Side-chain requirements for a nanobody against a PemK/MazF family toxin

A site that mixes charged, polar and apolar groups poses a problem of compensation: a binder gains by covering the apolar ones, but must replace the water it strips from the rest. Here that surface belongs to a bacterial PemK/MazF family toxin from a type II toxin-antitoxin system, and the binder is a 118-residue nanobody.

Target sequence: MKRGEVRWHTFKPPDKQRPVVILTRDSVIDYMDRITIAPITTTIRDIPTEVYLTPAHGVPRVSVVSLDNITTIQKHLIGRLITVLPPEKIDEIENAICFALGIDR

Starting nanobody: EVQLVESGGGLVQPGGSLTLSCAASGFTFSNYYMAWYRQAPGKKRELVAGVGPRGRTEYMDSVKGRFTISRDNAKNSVYLQMNSLRAEDTAVYYCAAIKTDPPDPEYWGQGTLVTVSS

Computed backbone of the complex, before any changes:
């Protein structure tokens, strides 16, 4: 498991499985019980805290990573690998995190 | 009535260039994710490039660095600049307007044929 991986996760039952992006840095993932993630959703609001993904990134349709919904989930509940996001998408996600949290650089 | 009208297709030699245009009417163009798809004979239709309402662009891997998508919201138009064309780019190219929930193509153009042949 590494930062930038997209994996399946089942949120609180009876919720459906949803893809999530791993945000926790690689160096600490093995030592953590909980992992910070952002969900991928097909409900697109077109706001600066959303990052577009397309089938070229390994999702079945145009979707968004929602940085308004960053959360921490139990590592052992994180499911199978779907895809690995390229560095430019990780850069976009980082920028959207800063916007969502009001972090000026 | 919604219309997406593609133009600019044709016959071009390998290494050549073409610009595809798509003129949109009958919907709020500035709210849609706009995309170019292509379909070669006997193949599934595939997303080539897309551009979001705020101008963020995405490309399939095989066209990155060769193709450029752009949009002009004032003209309700989307463009695909295709450079360094290869035989594998031969297809019918379709303009599409993608709704946001779920994000599926809602409107399609008629398609324009691009043939890359020596």
């Amino acid at each position: 498991m590494k930062r930038g991986e997209v994996r399946w996760h089942t949120f609180k039952p009876p919720d459906k499985q949803r893809p999530v992006v791993i945000l926790t840095r690689d160096s600490v993932i093995d030592y953590m019980d909980r992992i910070t993630i952002a969900p991928i959703t097909t409900t697109i609001r077109d706001i600066p805290t959303e990052v577009y993904l397309t089938p070229a990134h390994g999702v079945p349709r145009v979707s968004v990573v929602s940085l308004d919904n960053i959360t921490t989930i139990q590592k052992h509940l994180i499911g199978r690998l779907i895809t690995v996001l390229p560095p430019e998408k990780i850069d976009e996600i980082e920028n959207a995190i800063c916007f969502a949290l009001g972090i000026d650089r | 009535e919604v219309q997406l009208v593609e133009s600019g297709g044709g016959l071009v030699q390998p290494g050549g260039s073409l610009t595809l245009s798509c003129a949109a009417s009958g919907f709020t163009f500035s709210n849609y994710y706009m995309a170019w798809y292509r379909q070669a004979p006997g193949k599934k239709r595939e997303l080539v490039a897309g551009v979001g309402p705020r101008g963020r662009t995405e490309y399939m891997d095989s066209v990155k660095g060769r193709f450029t998508i752009s949009r002009d919201n004032a003209k309700n138009s989307v463009y695909l600049q295709m450079n360094s064309l290869r035989a594998e780019d031969t297809a019918v190219y379709y303009c599409a307007a993608i709704k946001t929930d779920p994000p599926d193509p809602e409107y399609w153009g008629q398609g324009t044929l691009v043939t890359v042949s020596s």

Residues are numbered sequentially along each chain, without an antibody scheme, and every change is made in the nanobody. All structures, gains and losses described here are computational estimates, not measurements.

Round 1. Thr100 to Ile with Pro103 to Ser is classed as affinity-reducing in the prediction. These CDR3 changes exchange a hydroxyl for apolar bulk and remove a rigid ring. Neither the variant nor the starting design, which remains the running best, can be placed reliably on the toxin, so contacts offer no explanation.

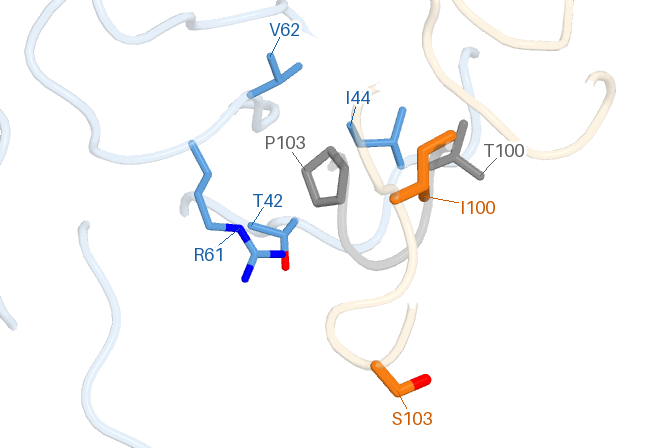
Thr100 to Ile and Pro103 to Ser, with old side chains gray, new ones orange, and target Thr42, Ile44, Arg61 and Val62 blue. In every panel, a dashed line is a polar contact in that particular model; some don't hold up in repeat predictions, and the text doesn't count them.

Round 2. Changing Thr100 to Arg and Pro102 to Asn is predicted to compromise affinity. CDR3 gains a positive charge and an amide, but its position remains uncertain, and both changes are dropped.

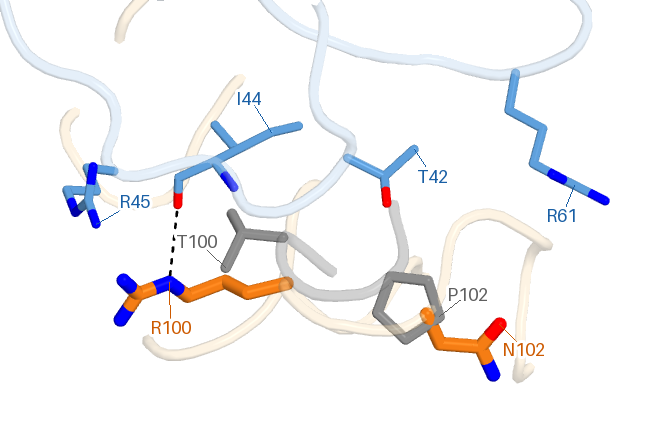
Thr100 to Arg and Pro102 to Asn, with target Thr42, Ile44, Arg45 and Arg61.

Round 3. Tyr33 to Phe, Arg56 to His and Tyr59 to Phe amount to a probable impairment of modelled binding. CDR1 loses a hydroxyl, and CDR2 a hydroxyl and a charge. No dependable binding mode emerges, and the starting design stands.

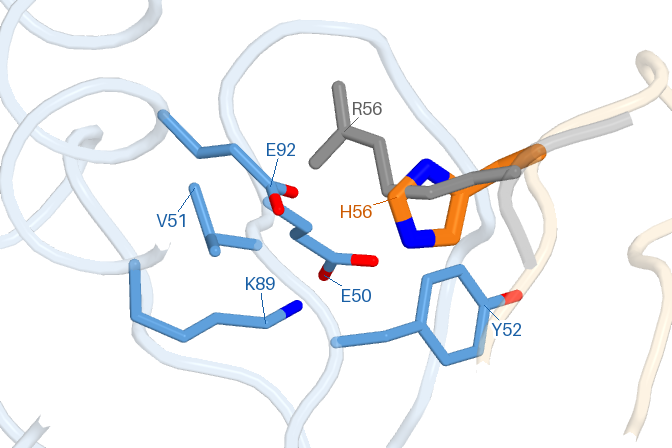
Arg56 to His, with target Glu50, Tyr52, Lys89 and Glu92.

Round 4. Computed against the running best, Pro53 to Glu with Pro103 to Arg is negative for binding. Replacing prolines with charged residues may loosen CDR2 and CDR3, although there is no settled complex in which to check this.

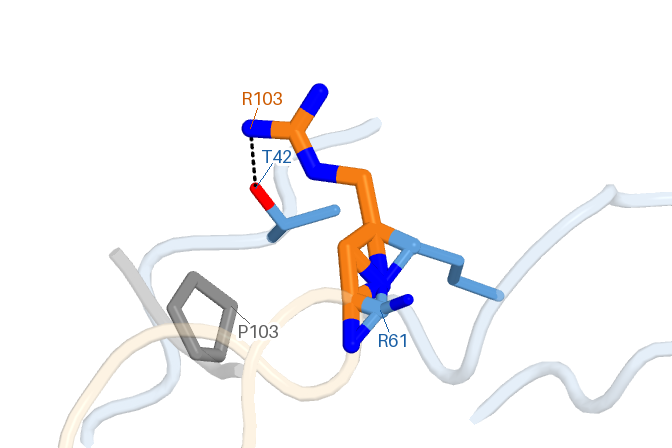
Pro103 to Arg in superimposed models, with target Thr42 and Arg61.

Round 5. For Pro53 to Asn with Arg54 to Asn, the predicted classification is affinity-reducing. Two neutral amides replace a ring and a cation in CDR2, yet the placement stays unresolved, and neither is kept.

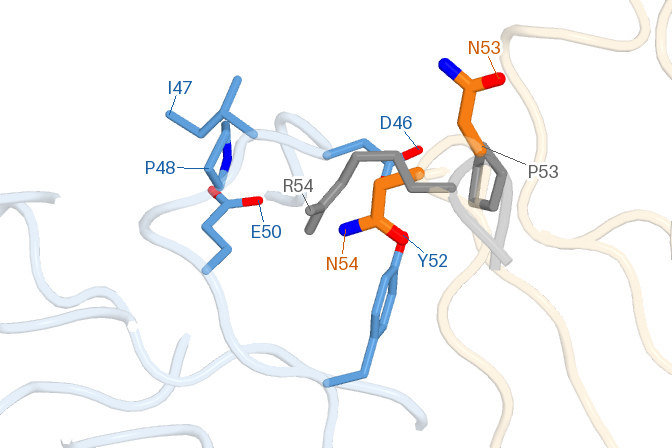
Pro53 to Asn and Arg54 to Asn, with target Asp46, Ile47, Pro48, Glu50 and Tyr52.

Round 6. The change of Asp101 to Leu and Pro102 to Leu is expected to weaken binding. CDR3 becomes more hydrophobic without finding a definite site, suggesting that apolar surface here is not sufficient.

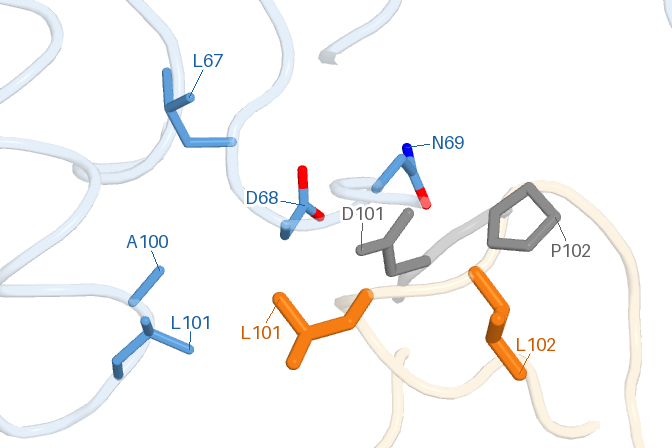
Asp101 to Leu and Pro102 to Leu in superimposed models, with target Leu67, Asp68 and Asn69.

Round 7. Arg54 to His with Arg56 to His is modelled as a probable impairment. Shorter, largely neutral rings replace two CDR2 cations, again without a trustworthy interface. The starting design is still the running best.

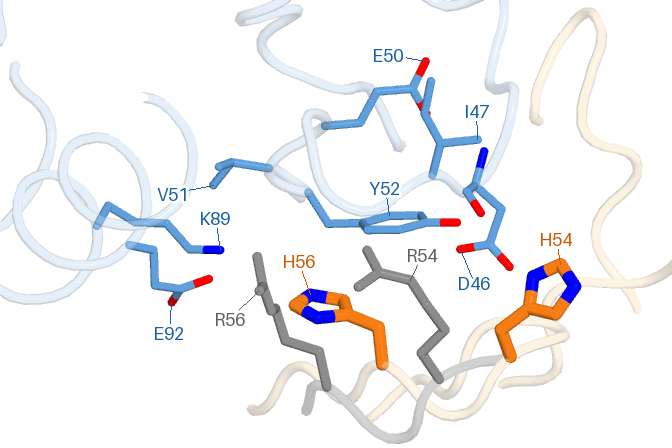
Arg54 to His and Arg56 to His, with target Asp46, Ile47, Glu50 and Tyr52.

Round 8. Computed against the running best, Arg54 to Met with Tyr59 to Met is strongly positive for binding, and both CDR2 changes are carried forward. The nanobody now adopts a well-defined position, in which Met54 rests against target Asp46 and hydrogen-bonds to it through the backbone. Met59 makes no persistent contact with the toxin. Because a backbone bond does not require methionine, the contacts do not fully explain the gain, and neither change can take sole credit.

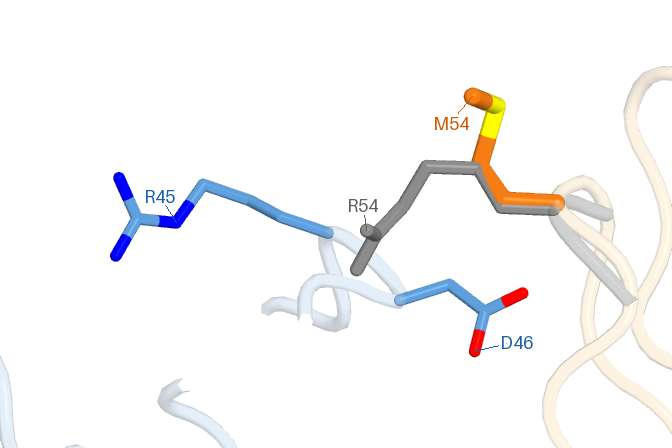
Arg54 to Met in superimposed models, with target Arg45 and Asp46.

Round 9. Tyr33 to Phe, Met54 to Arg and Asp101 to Ser are together predicted to be strongly affinity-reducing. In the running best, Tyr33 lies against target Tyr52 and Val62, Met54 meets target Asp46, and Asp101 touches and hydrogen-bonds to target Thr43. The variant loses its defined placement and is discarded. With all three loops altered, the cause cannot be assigned.

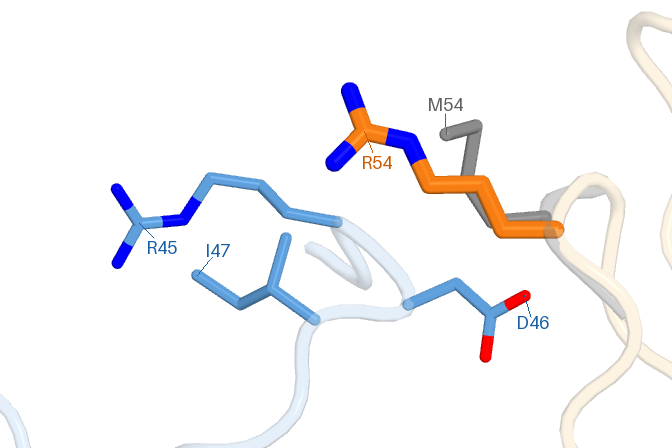
Met54 to Arg, with target Arg45, Asp46 and Ile47.

Round 10. Changing Met54 to Arg, Lys99 to Pro and Pro105 to Ile boosts predicted affinity, giving a new running best. Arg54 keeps methionine's packing and backbone bond with target Asp46, which hints that position 59 mattered in round 8. In CDR3, Pro99 grazes target Thr42 and Arg61, whereas lysine had no lasting contact, and position 105 stays out of the interface.

The loop's other contacts shift: Ile98 now meets target Val62, while Asp101 releases target Thr43 and Pro103 leaves target Thr42. Moving a proline may reshape CDR3 favorably, but no single change is isolated.

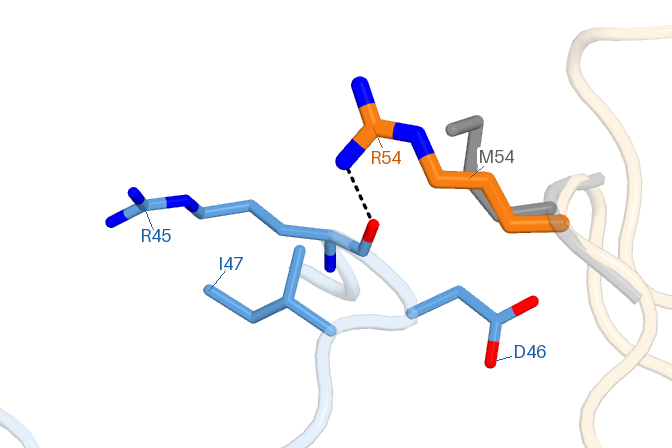
Met54 to Arg, shown beside target Arg45, Asp46 and Ile47.

Round 11. Pro53 to Ala, Arg56 to Gln and Glu58 to Asp bring a probable large impairment of computed binding and are not kept. Beforehand, Pro53 touches target Asp46, while Arg56 lies along target Asp46 and Ile47 and hydrogen-bonds to the target backbone at Ile47 and Glu50. Glu58 contacts target Tyr52 and forms a salt bridge with target Lys89. The variant has no reliable placement, plausibly because the shorter CDR2 side chains cannot reach these partners and glutamine lacks the charge suited to an acidic stretch.

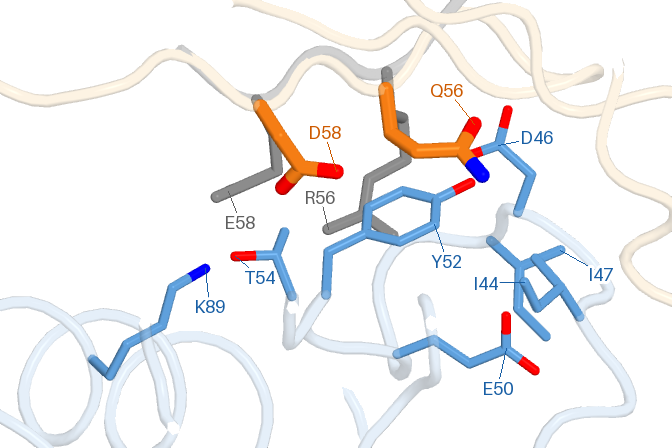
Arg56 to Gln and Glu58 to Asp in superimposed models, with target Asp46, Ile47, Glu50, Tyr52 and Lys89.

Round 12. Computed against the running best, Glu58 to Ile with Pro102 to Leu is strongly negative for binding. Isoleucine would relieve a like-charge approach to target Glu92, but cannot pair with target Lys89. Leucine replaces the CDR3 ring that sits against target Thr42. Either loss could explain why the complex becomes ill-defined, and both changes are dropped.

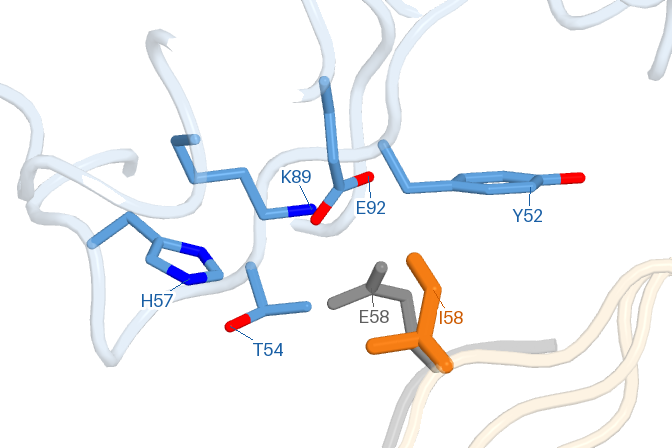
Glu58 to Ile in superimposed models, with target Tyr52, Lys89 and Glu92.

Round 13. Tyr33 to Arg with Glu106 to Arg is classed as strongly affinity-reducing in the model. A cation replaces the ring against target Tyr52 and Val62, and another replaces the CDR3 acid that brushes target Arg61. Charge on an apolar patch and repulsion between arginines are both plausible reasons why no clear binding mode survives. The running best is unchanged.

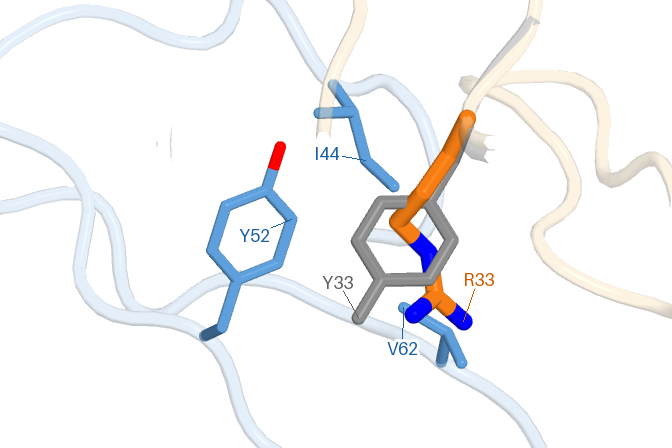
Tyr33 to Arg in superimposed models, with target Ile44, Tyr52 and Val62.

Round 14. Changing Tyr33 to Phe, Pro99 to Lys and Thr100 to Leu severely compromises predicted affinity. In the running best, Thr100 lies against target Ile44, and their backbones share a hydrogen bond. Leucine could in principle keep that bond, but its bulk, or the loss of the adjacent proline, may disturb the loop. The variant cannot be positioned with confidence and is discarded, leaving the role of Phe33 open.

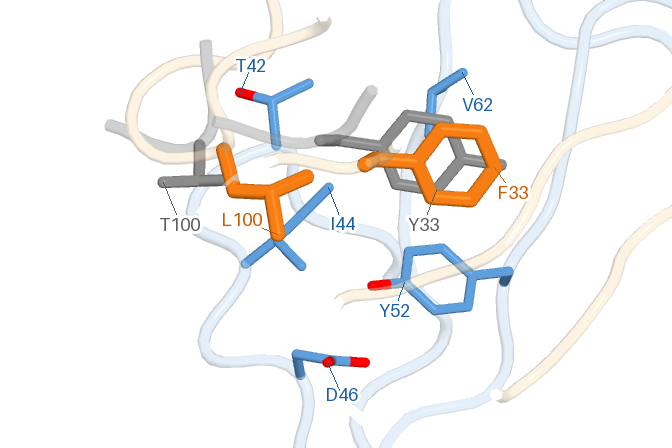
Thr100 to Leu and Tyr33 to Phe, with target Thr42, Ile44, Tyr52 and Val62.

Round 15. Ser30 to Thr with Tyr33 to Phe is a probable improvement in modelled binding, and both CDR1 changes join the running best. Phe33 covers target Tyr52 and Val62 as tyrosine does, so the hydroxyl appears dispensable, while position 30 has no stable contact in either form. Elsewhere, Arg56 gains packing with target Pro48, and Glu58 with target Thr54. The two changes are not separated, but the result suggests that earlier losses involving Phe33 reflect its companion changes or background.

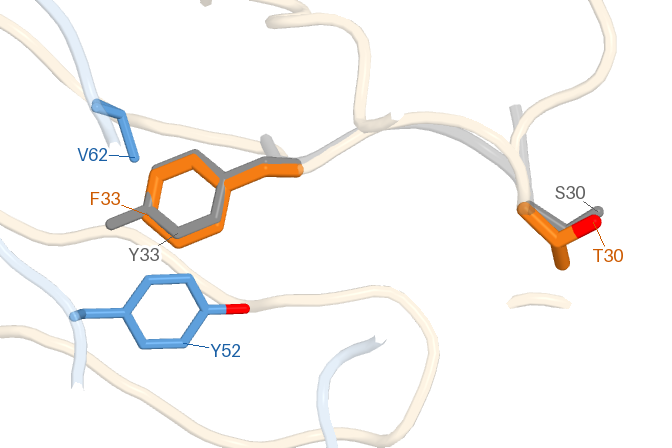
Ser30 to Thr and Tyr33 to Phe, with target Tyr52 and Val62.

Round 16. Computed against the running best, Glu58 to Asp, Thr100 to Gly and Pro102 to Leu are strongly negative for binding and are rejected. Aspartate shortens the reach toward target Lys89, glycine removes the side chain against target Ile44, and leucine replaces the ring on target Thr42. Any of these might account for the loss of a definite placement.

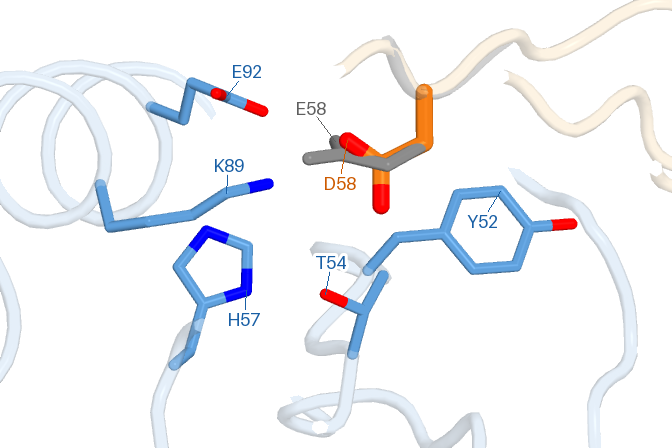
Glu58 to Asp in superimposed models, with target Tyr52, Thr54, Lys89 and Glu92.

The best design overall is that of round 15, which is predicted to bind far better than the start. It carries Ser30 to Thr, Tyr33 to Phe, Tyr59 to Met, Lys99 to Pro and Pro105 to Ile, and its interface is modelled with confidence.

Final nanobody: EVQLVESGGGLVQPGGSLTLSCAASGFTFTNYFMAWYRQAPGKKRELVAGVGPRGRTEMMDSVKGRFTISRDNAKNSVYLQMNSLRAEDTAVYYCAAIPTDPPDIEYWGQGTLVTVSS

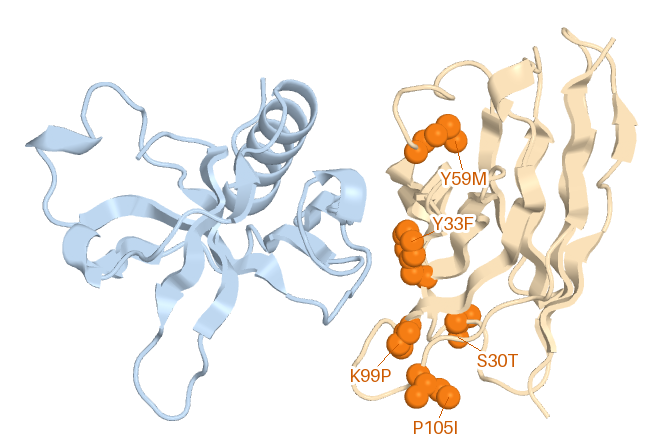
The final complex, with the target pale blue, the nanobody pale orange, and side chains that differ from the start as orange spheres.

The predictions favor a binder whose CDR2 surrounds target Asp46, with packing from Pro53 and backbone hydrogen bonds from Arg54, Gly55 and Arg56. Position 54 accommodates methionine or arginine, while the long Arg56 side chain also covers target Ile47 and Pro48. They favor a glutamate at 58 that reaches target Lys89, an aromatic ring at 33 against target Tyr52 and Val62, and, in CDR3, Ile98, Thr100 and Pro102 against target Val62, Ile44 and Thr42 respectively. Framework Leu47 adds packing with target Thr54, and Met59 may help indirectly.

Like charges remain close between binder Glu58 and target Glu92, and between binder Asp61 and target Glu88. The changes to avoid, each judged only in combination, are a cation at 33 or 106, a shorter residue at 56, a shorter or uncharged one at 58, and replacement of Thr100 or Pro102.